# Editing a minibinder against a Streptomyces DUF6415 protein

The target is a DUF6415 family natural product biosynthesis protein from Streptomyces albidoflavus.

Target sequence: MPTTETIEDLIEEGLRQGPVPSYVRVGQLNQAIRTEVARAIPLVTARAEHLPDTQRAEISAAIAAAERTLAGGLGDGLVSAVAHVQLLARHARTLRSYEPDAT

Starting minibinder: SDDDEEALADYERFLRENKPSPEQRRLIKKFVKRVLRKARKVDSKKKRKKIRKLLREFLRYAASADDAEMVAFFIKLYGRHLDRILQ

All structures and binding effects described here come from computation rather than experiment.

## The binder's helix 4 and the loop before it

Round 1. What happens when the binder's Asp66 goes to Gln in the loop and Tyr78 to Phe in helix 4?

Result: Predicted affinity increases over the starting design, and the variant becomes the baseline. Position 66 trades a salt bridge with the target's Arg90 for a hydrogen bond. Phe78 rests against the target's Val79 as tyrosine does, but without a hydroxyl, which may suit that nonpolar neighbor. The binder's Glu57 also gains a hydrogen bond to the target's Ser80. Neither edit can be credited alone.

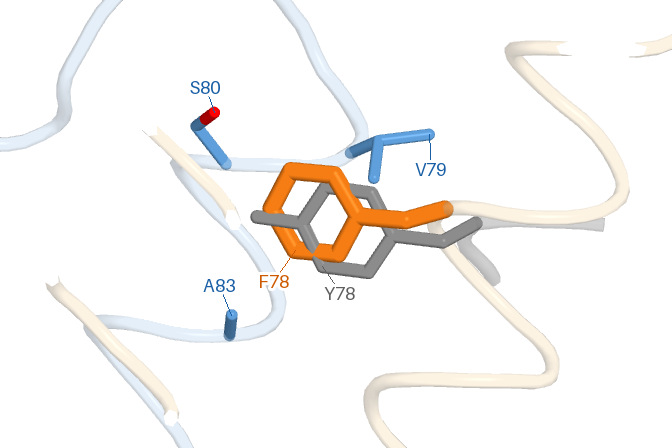
Tyr78 to Phe beside the target's Val79, Ser80 and Ala83, with the old side chain gray, the new one orange and target residues blue. The close-ups each come from a single predicted structure, whose polar contacts are dashed; the text goes by what most predictions agree on, which may be fewer bonds.

Round 2. How does the binder respond to Lys76 to Arg, in helix 4?

Result: The edit is expected to enhance affinity and is carried forward. Lysine has no lasting contact with the target, whereas arginine hydrogen-bonds to the target's Gln17. Its longer reach and broad guanidinium group probably make that bond easier to form. The binder's Phe74 also gains contact with the target's Gln86.

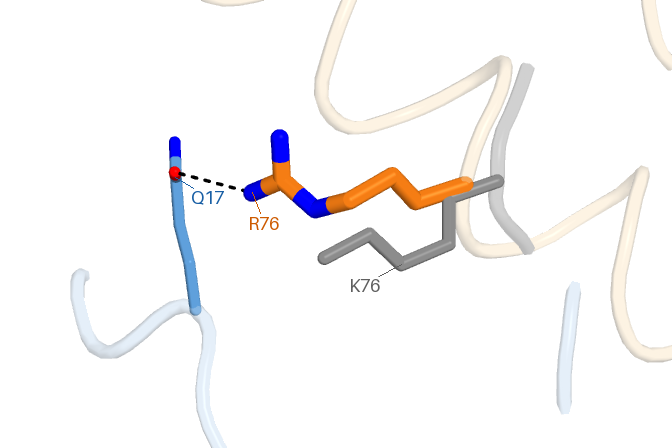
Lys76 to Arg, shown with the target's Gln17.

Round 3. What follows from Asp67 to Leu in the binder's loop, together with Phe78 to Met in helix 4?

Result: The variant is far less likely to bind, by the model, and the baseline stays. It cannot be placed reliably on the target, so its contacts are unknown. Leucine cannot reproduce Asp67's salt bridge with the target's Arg90, and flexible methionine may cover the target's Val79 less well than a rigid ring. Either edit could be responsible.

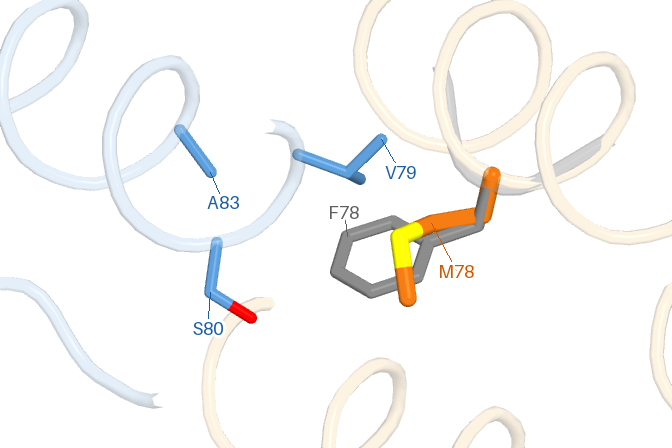
Phe78 to Met near the target's Val79, Ser80 and Ala83, with the variant laid onto the earlier design's pose.

Round 4. What does Ala65 to Val do in the same loop?

Result: Predicted affinity decreases sharply, and the edit is dropped. Alanine only grazes the target's Leu87, and the valine variant has no dependable binding position. So faint a contact does not explain the loss. One possibility is that a side chain branched next to the backbone distorts the loop that presents the binder's Gln66 and Asp67.

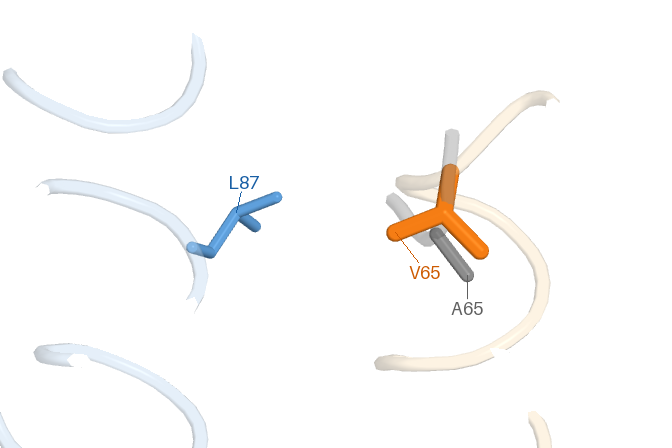
Ala65 to Val, shown with the target's Leu87.

## The binder's helix 3 and its neighbor, helix 4

Round 5. What is the effect of Ser64 to Met, in the binder's helix 3?

Result: This is a better predicted binder, and it becomes the baseline. Both side chains lie against the target's Leu87. Serine is small and polar, while methionine offers a long, adaptable nonpolar surface, so it probably buries more of the same leucine.

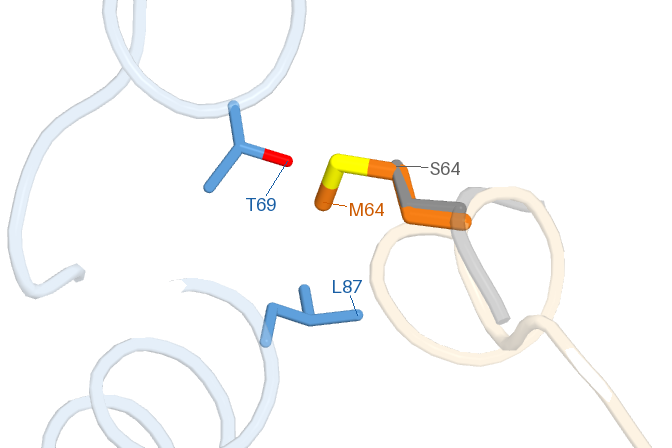
Ser64 to Met, shown with the target's Thr69 and Leu87.

Round 6. How does the binder fare with Glu57 to Asp in helix 3 and Phe73 to Glu in helix 4?

Result: Predicted affinity is about unchanged, and the baseline is retained. Asp57 hydrogen-bonds to the target's Ser80 but, like glutamate, puts a negative charge near the target's Asp76. Glu73 gives up the ring's contacts with the target's Val82 and Gln86, while staying against its Gln17 and adding a hydrogen bond there.

Elsewhere, the binder's Leu77 and Phe78 gain contact with the target's Val79 and Ala83, respectively. The binder's Lys53 no longer lies against the target's Asp76, and its Tyr61 loses a hydrogen bond to the backbone of the target's Leu74. The gains and losses may cancel.

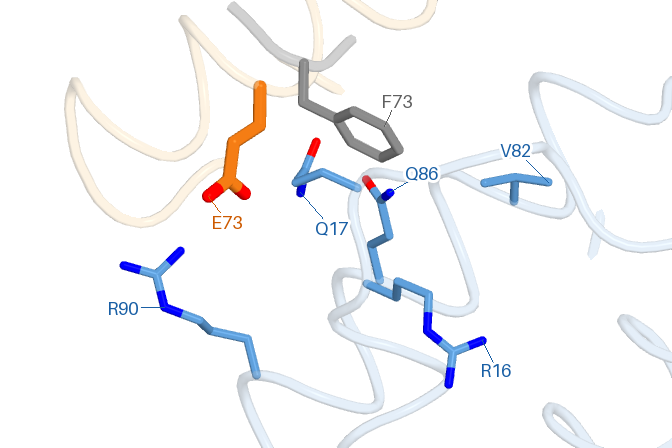
Phe73 to Glu among the target's Arg16, Gln17, Val82, Gln86 and Arg90.

Round 7. What if Phe73 to Glu comes with Tyr61 to Val, in the binder's helix 3?

Result: The pair outperforms the baseline in silico and replaces it. Tyr61 hydrogen-bonds to the target's Leu74 backbone and Ser80, and spreads across Ser80, Ala83, His84 and Leu87. Valine meets only Ala83. Glu73 stays against the target's Gln17 and hydrogen-bonds to its Gln86, a reasonable setting for a polar group.

The binder's Glu57 now rests against the target's Asp76, and its Gln66 shifts its packing from the target's Arg90 to His91. Removing bulky rings may let the helices settle better despite the lost contacts, but neither edit is tested alone.

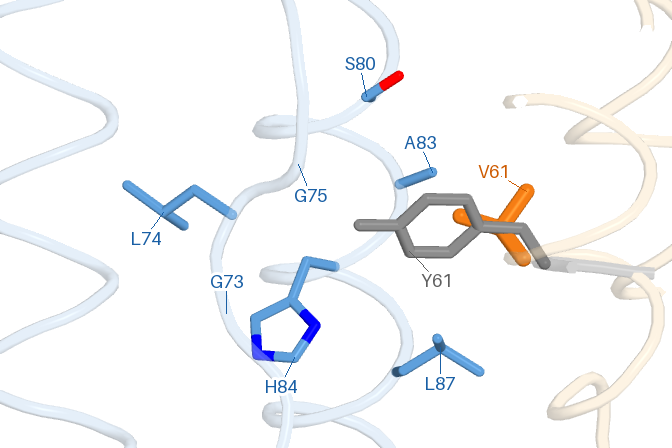
Tyr61 to Val, shown with the target's Gly73, Leu74, Gly75, Ser80, Ala83, His84 and Leu87.

## The face of the binder's helix 4

Round 8. What comes of Glu69 to Arg with Met70 to Ser, both in the binder's helix 4?

Result: The variant is a much poorer predicted binder and is set aside. Glu69's salt bridge with the target's Arg90 disappears, and Arg69 finds no stable partner. Ser70 hydrogen-bonds to Arg90 but loses methionine's packing against that residue and the target's Leu87.

The binder's Asp67 also loses its bridge to Arg90. A replacement bridge from the binder's Glu73 and a hydrogen bond from its Arg60 to the target's Ser80 do not compensate. Charge reversal and lost nonpolar cover are both plausible causes.

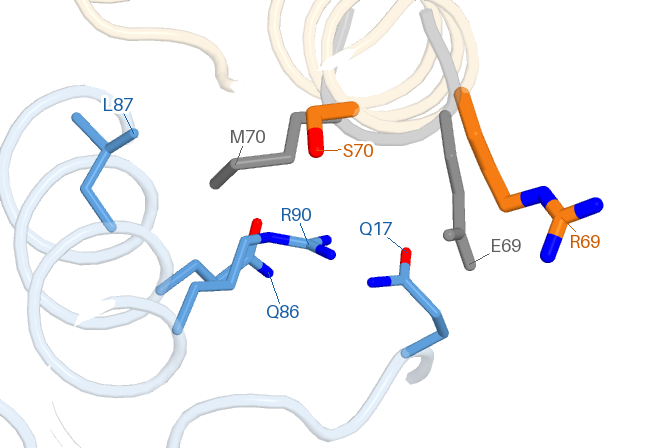
Met70 to Ser and Glu69 to Arg near the target's Gln17, Gln86, Leu87 and Arg90.

Round 9. What happens with Asp67 to Glu in the binder's loop and His81 to Ile in helix 4?

Result: These edits are expected to reduce affinity greatly, so neither is kept. Glu67 preserves the salt bridge with the target's Arg90, and Ile81 preserves contact with its Val79. The binder's Glu73 even gains a hydrogen bond to the target's Gln17. The contacts do not explain the loss, though side-chain length or shape may matter.

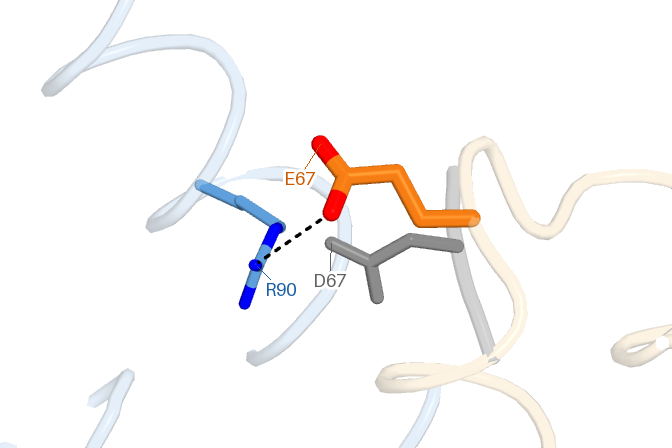
Asp67 to Glu, shown with the target's Arg90.

Round 10. How do Arg76 to Phe and Arg84 to Asn affect the binder's helix 4?

Result: The variant underperforms in silico, leaving the baseline in place. Phe76 cannot make arginine's hydrogen bond to the target's Gln17 and merely brushes it. Asn84 loses a marginal contact with the target's Val79. The binder's Glu73 picks up a bond to Gln17, apparently without making up the difference. Losing Arg76 is a plausible cause given round 2, although it is not isolated here.

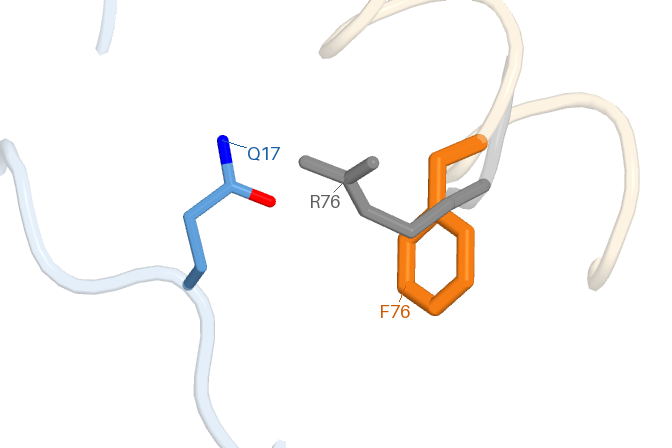
Arg76 to Phe, shown with the target's Gln17.

Round 11. What does Leu77 to Ile do in the binder's helix 4?

Result: Predicted affinity decreases, and leucine stays. Leu77 sits against the target's Val82, while isoleucine also reaches its Val79 and Ala83. The binder's Gln66 regains contact with the target's Arg90, and its Arg76 hydrogen-bonds to the backbone of the target's Gly18. These added contacts do not account for the outcome. Isoleucine branches closer to the backbone, which may suit the helix or the local fit less well.

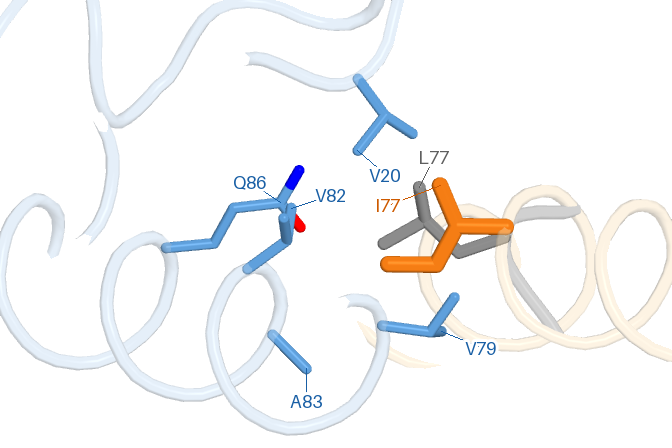
Leu77 to Ile among the target's Val20, Val79, Val82, Ala83 and Gln86.

## From the target's Asp76 to its Arg90

Round 12. What is the effect of Lys53 to Leu, in the binder's helix 3?

Result: The variant performs about as well as the baseline in silico and is not adopted. Lysine lies against the target's Asp76 and forms a salt bridge with it, whereas leucine hardly reaches it. The binder's Glu57 now has its negative charge near that aspartate. The bridge seems to contribute little overall, perhaps because water competes for both partners.

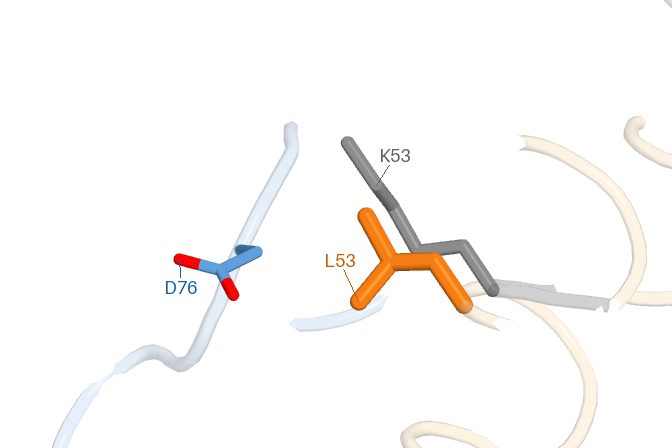
Lys53 to Leu, shown with the target's Asp76.

Round 13. What follows from Asp67 to Ala in the binder's loop and Arg76 to Met in helix 4?

Result: By the model, this variant is less likely to bind, and the baseline holds. The salt bridge with the target's Arg90 and the hydrogen bond to its Gln17 both vanish, and neither new side chain keeps hold of the target. Nonpolar replacements probably serve these polar partners poorly, though each edit's share is unknown.

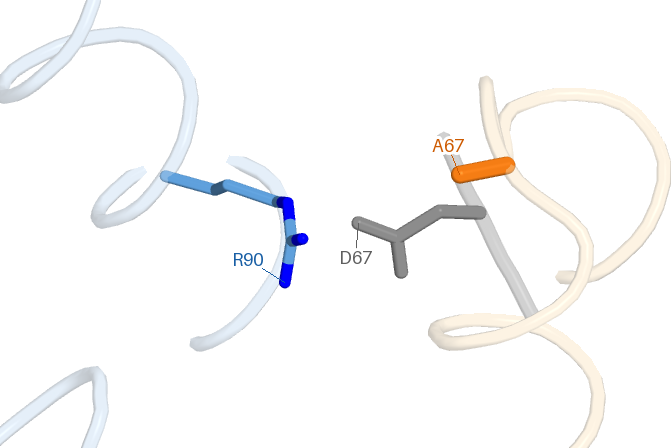
Asp67 to Ala, shown with the target's Arg90.

Round 14. How does the binder respond to His81 to Trp, in helix 4?

Result: The edit is expected to reduce affinity and is discarded. Both rings lie against the target's Val79, so the contacts offer no clear reason. Histidine's compact, polar ring may suit this spot better than a more hydrophobic group, which would also fit the isoleucine variant in round 9.

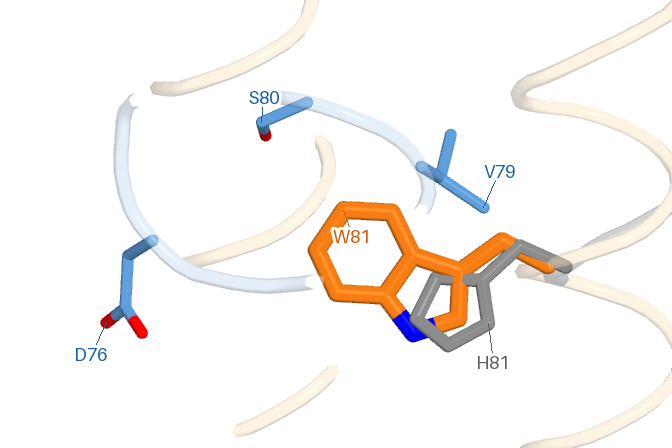
His81 to Trp beside the target's Asp76, Val79 and Ser80.

Round 15. What happens with Glu69 to Asp and Leu77 to Val, both in the binder's helix 4?

Result: Predicted affinity decreases steeply, and both edits are dropped. Asp69 keeps the charge but loses the salt bridge with the target's Arg90, presumably because it is too short. Val77 touches the target's Val79 instead of Val82, and shares the branching near the backbone of isoleucine in round 11. Either shortened side chain could contribute.

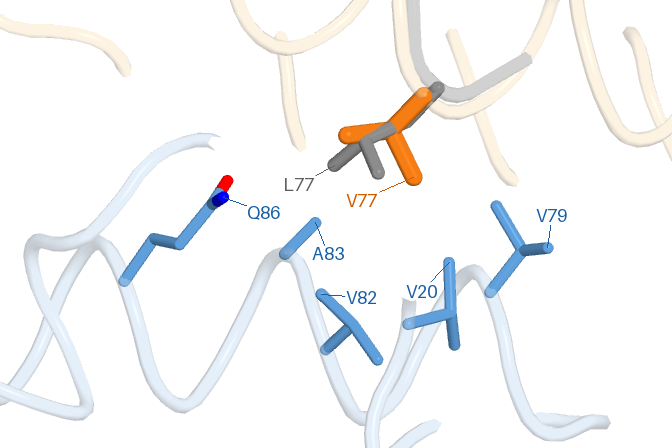
Leu77 to Val among the target's Val20, Val79, Val82, Ala83 and Gln86.

Round 16. What comes of Phe78 to Val with Arg80 to Gly, in the binder's helix 4?

Result: The variant underperforms badly in silico, so the baseline remains. No trustworthy arrangement of the complex emerges. In the baseline, Phe78 covers the target's Val79 and Arg80 skims its Gly18. Valine offers less surface than the ring, and glycine tends to loosen helices, so the damage could lie in packing, folding or both.

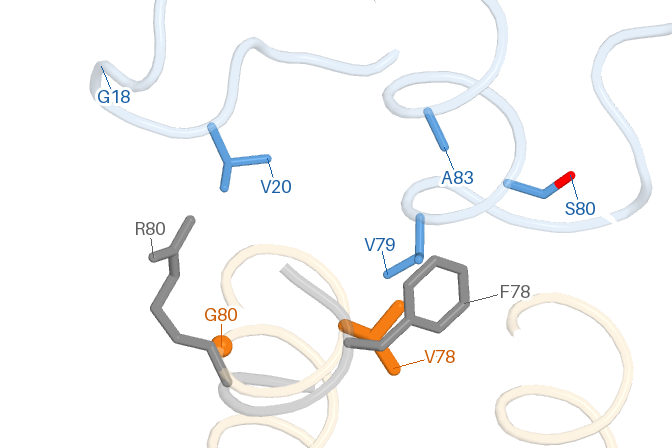
Phe78 to Val and Arg80 to Gly near the target's Gly18, Val20, Val79, Ser80 and Ala83.

Round 17. What does Glu57 to Arg do in the binder's helix 3?

Result: The variant is a far poorer predicted binder and is not kept. Glu57 nestles against the target's Asp76 and Ser80, hydrogen-bonding to the Asp76 backbone and to Ser80. The arginine variant cannot be positioned with any certainty. Although a positive charge might seem suited to Asp76, the site probably needs a hydrogen-bond acceptor. That fits round 6, where aspartate bonds to Ser80 in a variant with little predicted change.

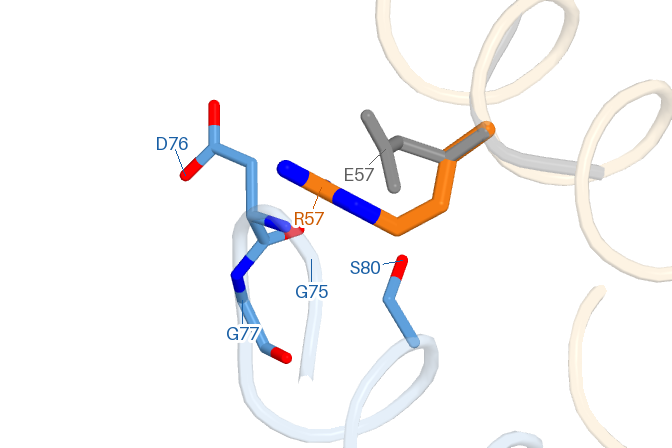
Glu57 to Arg near the target's Gly75, Asp76, Gly77 and Ser80, with the variant laid onto the earlier design's pose.

## The whole interface

The best design is the baseline from round 7, carrying Tyr61 to Val, Ser64 to Met, Asp66 to Gln, Phe73 to Glu, Lys76 to Arg and Tyr78 to Phe. It is a far better predicted binder than the start, and its interface is modelled with confidence.

Final sequence: SDDDEEALADYERFLRENKPSPEQRRLIKKFVKRVLRKARKVDSKKKRKKIRKLLREFLRVAAMAQDAEMVAEFIRLFGRHLDRILQ

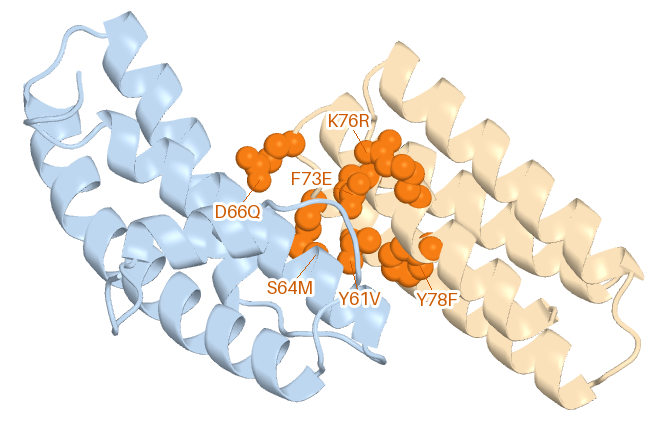
The final complex, with the target pale blue, the binder pale orange and side chains that differ from the start as orange spheres.

The predictions favor nonpolar cover along the target's helix. The binder's Phe78 meets the target's Val79, Leu77 meets Val82, Val61 and Phe74 meet Ala83, and Met64, Met70 and Phe74 meet Leu87. Single edits support methionine over serine at binder position 64 and leucine over isoleucine at 77. At 81, also beside the target's Val79, histidine is preferred to tryptophan.

Around that strip, the predictions favor polar groups with suitable reach. The binder's Glu57 accepts hydrogen bonds from the target's Ser80 and Asp76 backbone, and its Arg76 bonds to the target's Gln17. The binder's Asp67 and Glu69 pair with the target's Arg90, and its Glu73 bonds to the target's Gln86, although these positions are only edited alongside others. The salt bridge from the binder's Lys53 appears dispensable.

The predictions argue most clearly against arginine at binder position 57 and valine at 65. Paired edits also suggest caution about altering the acids at 67 and 69, shrinking Met70 or Leu77, or giving up the ring at 78. Throughout, side-chain shape and chemistry appear to matter more than simply touching more of the target.